# Editing a minibinder against a Sphingomonas DUF4168 protein

The site on this target, a DUF4168 domain-containing protein from an unclassified Sphingomonas, mixes hydrophobic side chains with arginines on a mostly helical surface. Burying nonpolar groups is favorable, but stripping water from a charge is costly, and the 87-residue minibinder has to reconcile the two. All structures and outcomes here are computed predictions, with no binding measurements behind them.

Target sequence: MAMTKCLIGPAAAFSAVVWPAAIPAQDAPLNPSYSQRDIHQYASALFEILAVRRVADGRLKAAPAAERPLIQRQAQTAMTTILAKHGLDEASFNRITAEVQRRPALRRDVRQQVMREGVGF

Starting binder: MSRRERFEDFIEFMAELLRDEDDEEAAELREEYSIEELLDFLRRLFSRKSEAIEELIKMLKSPEEYKEFFREMLRAFRRHMRRRRAA

Co-folded model of the target and the binder:
């Protein structure tokens, strides 16, 4: 039972930020449409998740092996809270991440949104 | 691959694009601002928002996307400078 939790940890889910997760074979359309609101929610969540990942990576680099599972769990909890704040969950976030990996036009739209909001210029 | 190495590769690529005589937007910016000012803007941006900039760089899959991102960065720089003058 603890094995399932370790297998689904932050390294598996949020290490896939902008790289492919396994695309579910379920009811996702081949080329889903994403509204500007969808892109805005995703880009805002992505920016906050990247900040959590940076802090967690720094902590993991410094931590003894025994402390690493706690650090990873804390990061996972923070990322889940961020997703919920933006109207997302892990499945929907990972699905959009996979689409960003495949689709140059969607990558451009997300990139532009991140620059507008997350970079602040 | 480290975040530092990815940023250094991006900066080298951008320096090459700044010398590209065929890029009209880069040419306009070179007339208005020095290359040093542009690179300083990018360095300050990266030091403040490094995780976001790194992830944007990781999204780039082709030389054409690198050029597109470069132009986006130049437009952001121009907007930044115009807002400072308006304030």
């Amino acid at each position: 039972m603890a094995m399932t939790k370790c297998l689904i940890g932050p390294a598996a889910a949020f290490s896939a930020v902008v790289w492919p997760a396994a695309i579910p074979a379920q009811d996702a359309p081949l080329n889903p449409s994403y509204s500007q609101r969808d892109i805005h929610q995703y880009a805002s969540a992505l920016f906050e998740i990247l900040a959590v990942r940076r802090v967690a990576d720094g902590r993991l680099k410094a931590a003894p092996a025994a402390e690493r599972p706690l650090i990873q769990r804390q990061a996972q909890t923070a990322m889940t809270t961020i997703l919920a704040k933006h109207g997302l969950d892990e499945a929907s976030f990972n699905r959009i991440t996979a689409e960003v990996q495949r689709r140059p036009a969607l990558r451009r739209d997300v990139r532009q949104q991140v620059m507008r909001e997350g970079v602040g210029f | 691959m480290s975040r530092r190495e990815r940023f250094e590769d991006f900066i080298e690529f951008m320096a090459e694009l700044l010398r590209d005589e065929d890029d009209e937007e880069a040419a306009e910016l070179r007339e208005e601002y020095s290359i040093e000012e542009l690179l300083d803007f990018l360095r300050r941006l990266f030091s403040r928002k490094s995780e976001a900039i790194e992830e944007l760089i990781k999204m780039l899959k082709s030389p054409e996307e690198y050029k597109e991102f470069f132009r986006e960065m130049l437009r952001a720089f121009r907007r930044h400078m115009r807002r400072r003058r308006a304030a």

Each candidate edits the best design so far and is compared with it. Edited residues always belong to the binder.

## 1. E55M/E65D/E72D

Glu55 rests against target Leu50, Glu65 pairs with target Arg107, and Glu72 bridges to target Arg111 while hydrogen-bonding to Gln112. The candidate is a better predicted binder, and its edits are kept.

Met55 reaches target Leu46, Phe47, Leu50 and Val114. Asp65 retains the salt bridge, while Asp72 trades its polar contacts for target Met115. Methionine probably suits the hydrophobic patch better than a carboxylate does, though its contribution is not isolated.

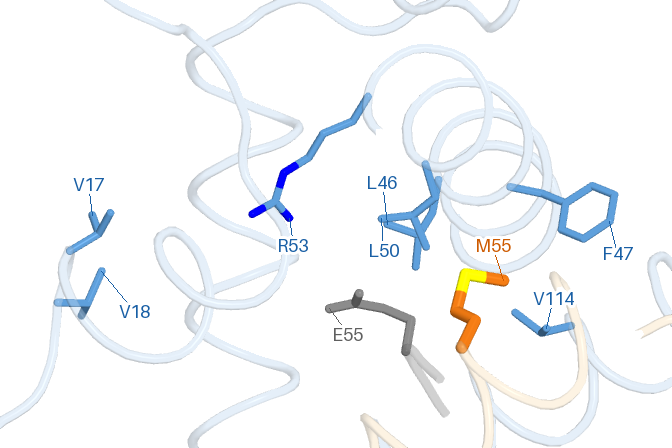
E55M near target Leu46, Phe47, Leu50 and Val114, with the old side chain gray, the new one orange and target residues blue. Only one of the repeated predictions is pictured each time, with dashes for its possible hydrogen bonds; the text counts only contacts that most of the models share.

## 2. L56Y/D72L/R79M

Leu56 sits among target Arg111, Val114 and Met115; Asp72 also meets Met115, and Arg79 grazes target Phe121. This combination is expected to be a far weaker binder and is dropped.

No reliable complex emerges. Tyrosine may be too bulky for position 56, but the other edits could also be responsible.

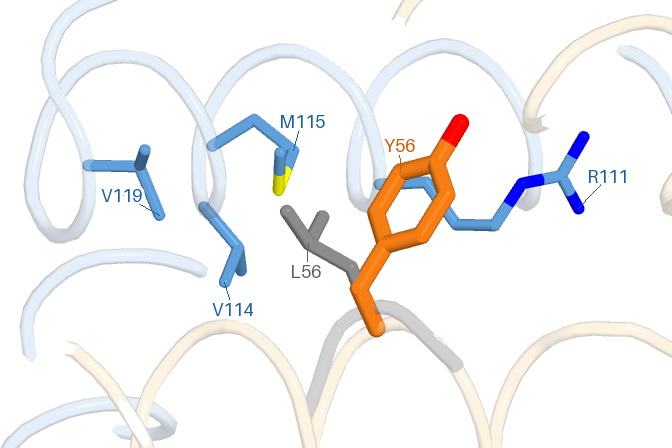
L56Y beside target Arg111, Val114, Met115 and Val119.

## 3. K58G

Lys58 makes no lasting contact with the target. Replacing it gives a better predicted binder, so Gly58 stays.

The glycine just brushes target Phe14, and binder Lys61 now lies against target Gln101. Removing the side chain may relieve crowding, or repulsion from target Arg53, which is near Lys58 in the starting design.

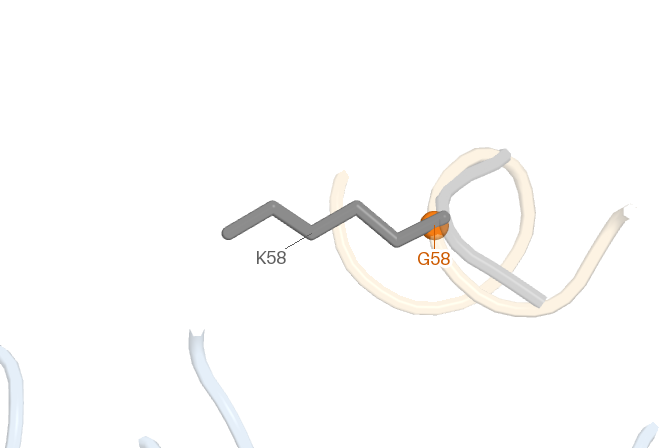
K58G, with no target residue close enough to draw.

## 4. M59L/P63L/F69L

Met59 touches target Phe14, Val110 and Arg111, Phe69 leans on target Met115, and Pro63 has no consistent partner. The result is a much poorer predicted binder and is set aside.

Leu59 keeps the same neighbors, while Leu69 meets target Arg111. The binder shifts, losing packing against target Arg54 and Arg107. Losing proline's backbone constraint might contribute, but the edits cannot be separated.

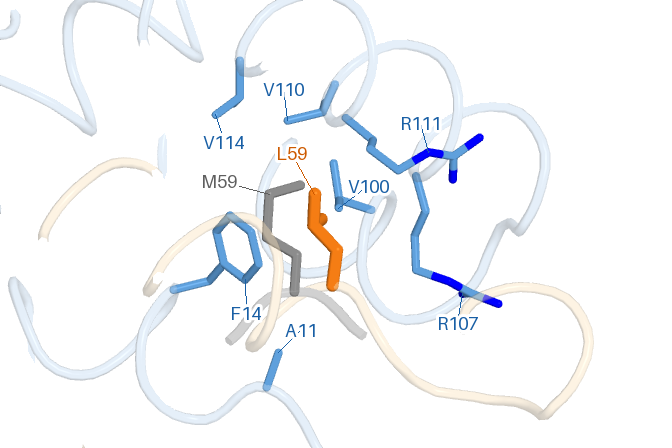
M59L among target Phe14, Val110 and Arg111.

## 5. K49Q

Lys49, in a binder loop, lies against target Val119. With glutamine there, the design is expected to be a far weaker binder, and lysine is retained.

Gln49 keeps that contact and adds a hydrogen bond to the Val119 backbone, while binder Met73 moves from target Met115 to Phe121. These changes do not readily explain so large a loss, and an added hydrogen bond evidently guarantees nothing.

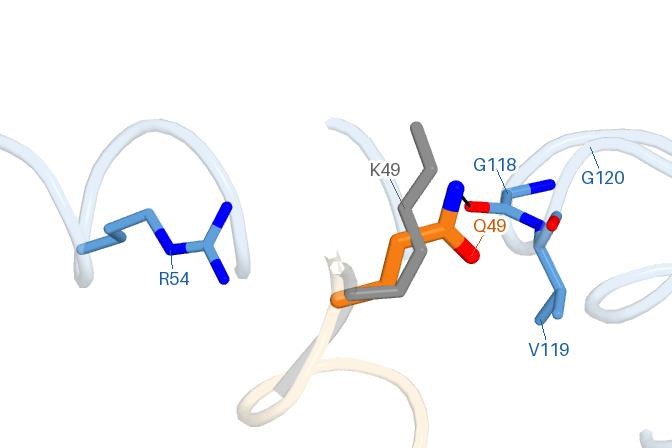
K49Q near target Gly118, Val119 and Gly120, with the old binder laid onto the new pose.

## 6. L56F/D72N/R79P

Leu56 contacts target Arg111, Val114 and Met115, Asp72 adjoins Met115, and Arg79 skims target Phe121. The candidate is a far poorer predicted binder and is discarded.

Its placement on the target is uncertain. Another aromatic ring at position 56 adds to the suspicion of crowding, although Pro79 could also disrupt the fifth helix.

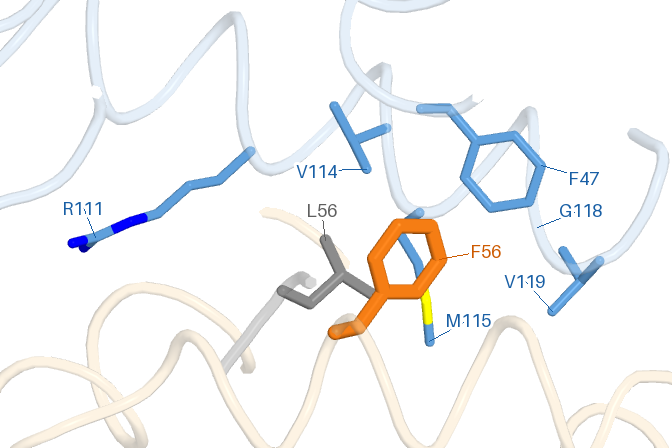
L56F with target Phe47, Arg111, Val114 and Met115.

## 7. L45F/L56Y/M59E

Leu45 covers target Val119 and Phe121. Leu56 meets target Arg111, Val114 and Met115, and Met59 meets target Phe14, Val110 and Arg111. A much weaker binder is expected, so none of the edits survives.

The prediction settles on no dependable arrangement. Plausible causes include larger rings in spaces fitted to leucine and a charge at the largely nonpolar seat of position 59.

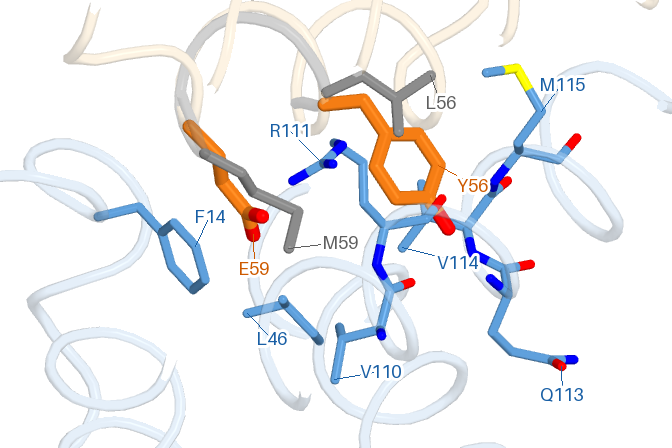
M59E and L56Y near target Phe14, Val110, Arg111 and Met115, with the candidate laid onto the earlier design's pose.

## 8. E51Q/K61D/D72N/M73A

Glu51 forms a salt bridge with target Arg54, Lys61 lies along target Gln101 and Arg107, and Asp72 and Met73 both touch target Met115. This is a poorer predicted binder and is not kept.

In a shifted pose, Gln51 meets target Phe47 and Ala51, and Asp61 takes over the Arg107 salt bridge from binder Asp65. Ala73 loses Met115. Exchanging one ion pair for another may gain too little to offset lost methionine packing.

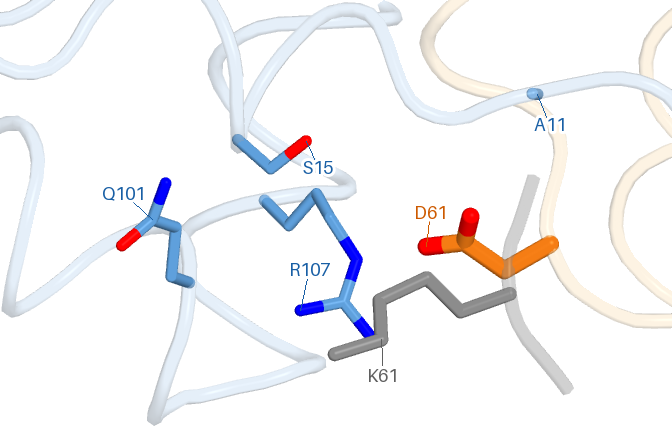
K61D near target Gln101 and Arg107.

## 9. E16H/E51I/M59L

Glu16 has no regular target partner, Glu51 pairs with target Arg54, and Met59 touches target Phe14, Val110 and Arg111. Expected to be a stronger binder, this becomes the best design so far.

The pose shifts, Ile51 settles against target Phe47, Ala51 and Arg54, and binder Ser50 hydrogen-bonds to that arginine. Nonpolar contact may more than repay the lost salt bridge. Leu59 keeps Val110 and Arg111, so M59L, also in candidate 4, is acceptable in this setting.

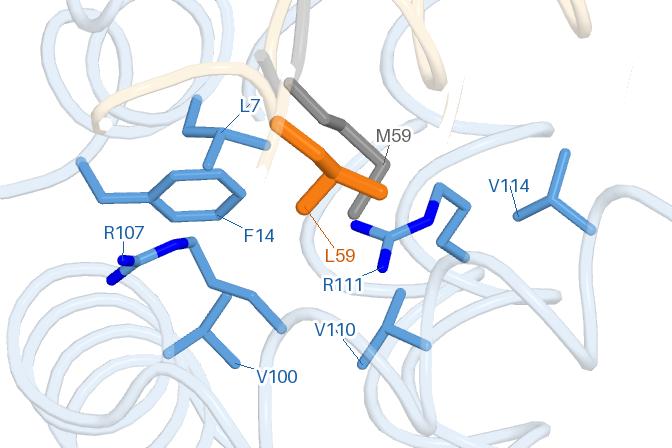
M59L with target Phe14, Arg107, Val110 and Arg111.

## 10. E24P/K49H/S62T

Glu24 makes no sustained contact, Lys49 grazes target Gly118 and Val119, and Ser62 brushes target Arg107. Predicted binding is essentially unchanged, and the edits are not adopted.

His49 hydrogen-bonds to the Gly118 backbone and rests on Val119, while binder Asp65 loses packing against Arg107. Gains and losses may cancel.

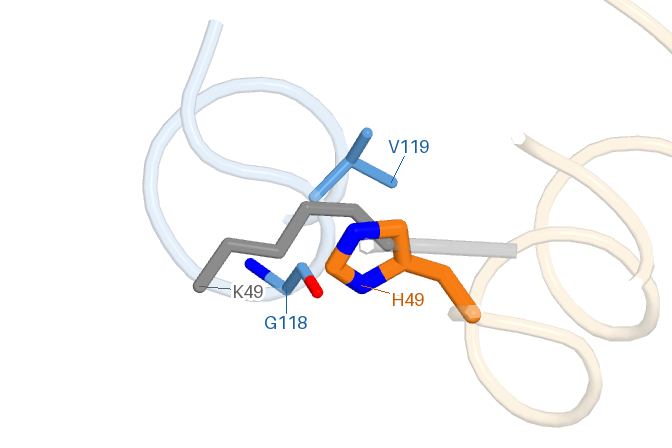
K49H beside target Gly118 and Val119.

## 11. L45E/L60F/E68L

Leu45 lies over target Val119 and Phe121, Leu60 has no stable contact, and Glu68 bridges to target Arg108 and Arg111. Together the edits yield a far poorer predicted binder and are dropped.

No trustworthy pose results. The chemistry is probably mismatched at both ends: a charge faces a hydrophobic patch, while the arginines lose an acidic partner.

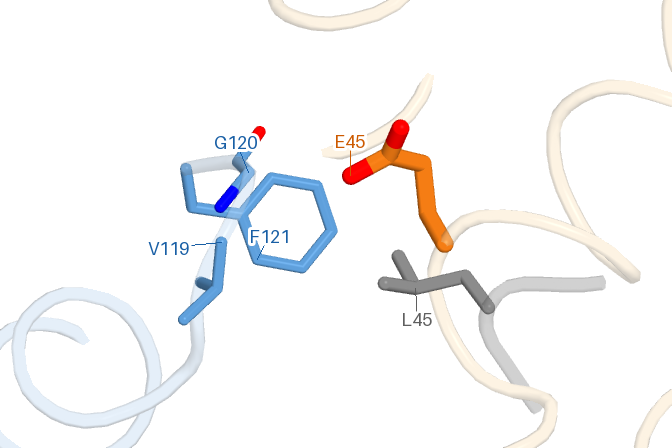
L45E near target Val119, Gly120 and Phe121.

## 12. G58E

Gly58 has no persistent target contact at this stage. The glutamate version is expected to be a weaker binder, so glycine remains.

Glu58 finds no partner either, leaving the contacts uninformative. Since glycine outperforms both lysine and glutamate, size or backbone freedom may matter more than the sign of the charge.

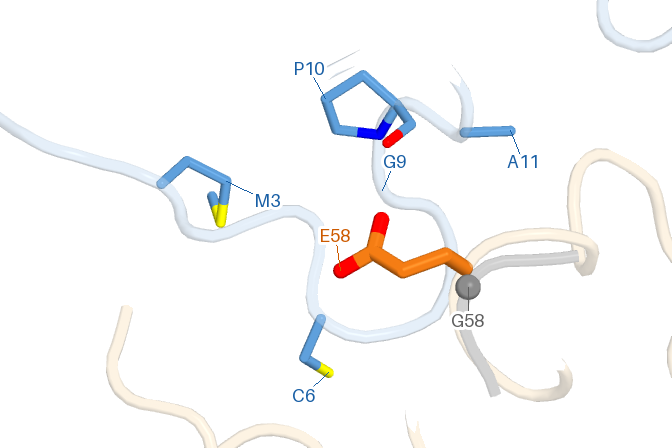
G58E near target Cys6, Gly9, Pro10 and Ala11.

## 13. K49H/S50P/F69L/H80Y

Lys49 lightly contacts target Gly118 and Val119, Ser50 hydrogen-bonds to target Arg54, Phe69 meets target Arg111, and His80 lacks a steady partner. The candidate is a better predicted binder, and all its edits carry forward.

His49 again bonds to the Gly118 backbone, Pro50 gives up the Arg54 hydrogen bond, Leu69 keeps Arg111, and Tyr80 reaches target Phe121. Aromatic packing may help, but no edit is isolated. With M59L and F69L both now accommodated, suspicion for candidate 4 falls on P63L or on that particular combination.

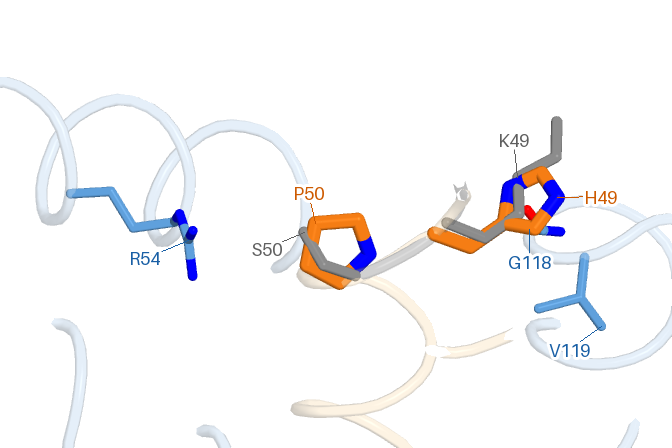
K49H and S50P with target Arg54, Gly118 and Val119.

## 14. R3K/M55E/D72N

Arg3 sits near the like charge of target Arg54. Met55 nestles among target Ala43, Leu46, Phe47 and Val114, and Asp72 engages target Arg111, Gln112 and Met115. This design is expected to be a much weaker binder and is rejected.

It cannot be placed reliably. Likely costs are a carboxylate in the hydrophobic patch and the loss of Asp72's salt bridge to Arg111. The starting design does dock with Glu55, however, so context probably matters.

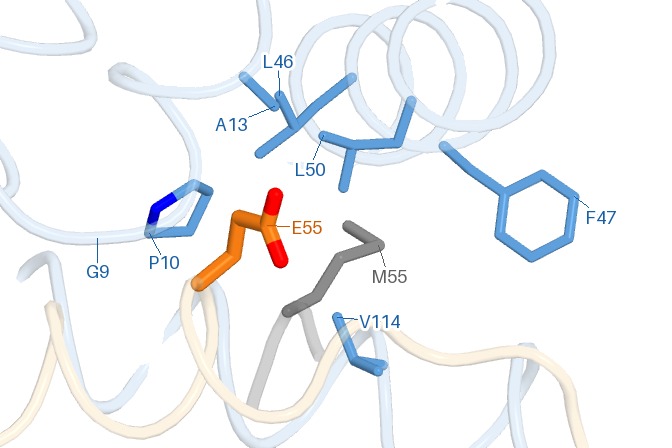
M55E among target Leu46, Phe47, Leu50 and Val114, with the candidate laid onto the earlier design's pose.

## 15. L38F/R44E/R48K

Leu38, Arg44 and Arg48 lie in the third helix, none in steady contact with the target. A stronger binder is expected, and the edits are kept.

The new side chains also lack target partners, and binder Asp72 loses its contact with target Met115, so the contacts do not explain the gain. An effect on the binder's own packing or charge is possible.

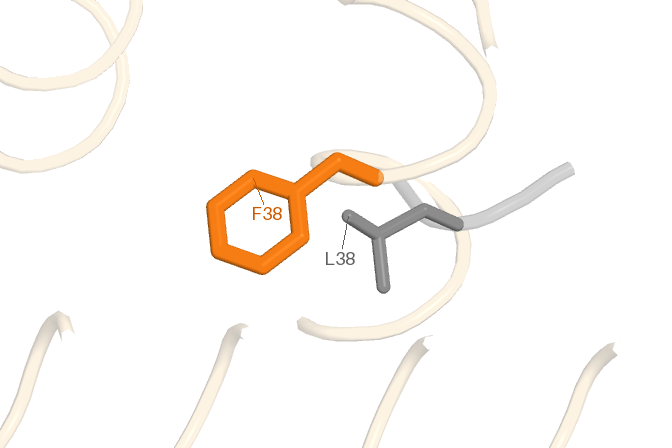
L38F, with no target residue near enough to show.

## 16. S47R

Ser47, also in the third helix, has no consistent target contact. The candidate is neither a better nor a poorer predicted binder to any clear degree, and serine stays.

Arg47 gains no partner. Binder Tyr80 loses its contact with target Phe121, which suggests that this contact is not essential.

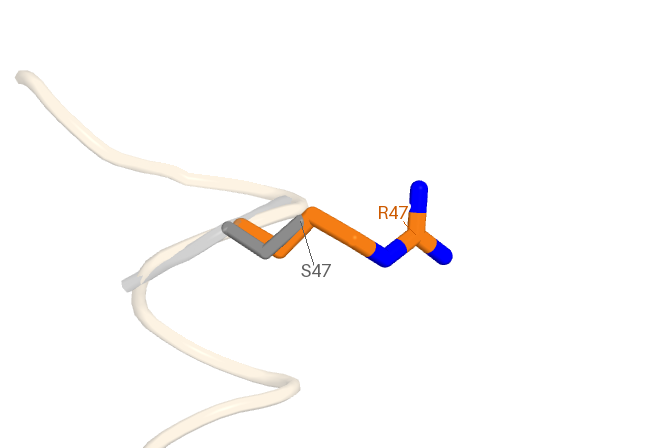
S47R, with no target residue within drawing range.

## What the predictions favor

The best design overall is candidate 15, which accumulates the edits of candidates 1, 3, 9, 13 and 15. It is a far better predicted binder than the start, with a confidently modelled interface.

Final binder: MSRRERFEDFIEFMAHLLRDEDDEEAAELREEYSIEEFLDFLRELFSKHPIAIEMLIGLLKSPEDYKELFRDMLRAFRRYMRRRRAA

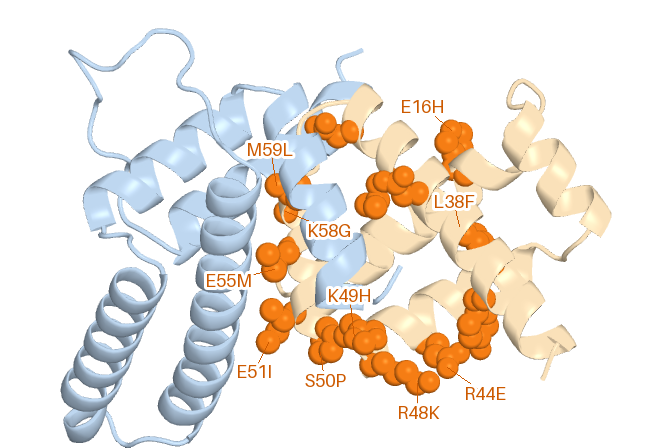
The final complex, with the target pale blue, the binder pale orange and side chains that differ from the start as orange spheres.

The predictions favor a nonpolar, non-aromatic face on the binder's fourth helix. Ile51 and Met55 cover the patch around target Phe47, while Leu56 and Leu59 fit against target Val110, Arg111, Val114 and Met115. Alongside, acidic binder residues at 65, 68 and 72 pair with target Arg107, Arg108 and Arg111.

Toward the target's C-terminus, binder Met73 covers Met115, Leu45 covers Val119 and Phe41 meets Phe121, while binder His49 hydrogen-bonds to the target backbone at Gly118.

Single edits support glycine over lysine or glutamate at binder position 58 and warn against glutamine at 49. Combined edits, with less certainty, argue against aromatic rings at 56, carboxylates at 45, 55 or 59, and removing the acids at 68 or 72.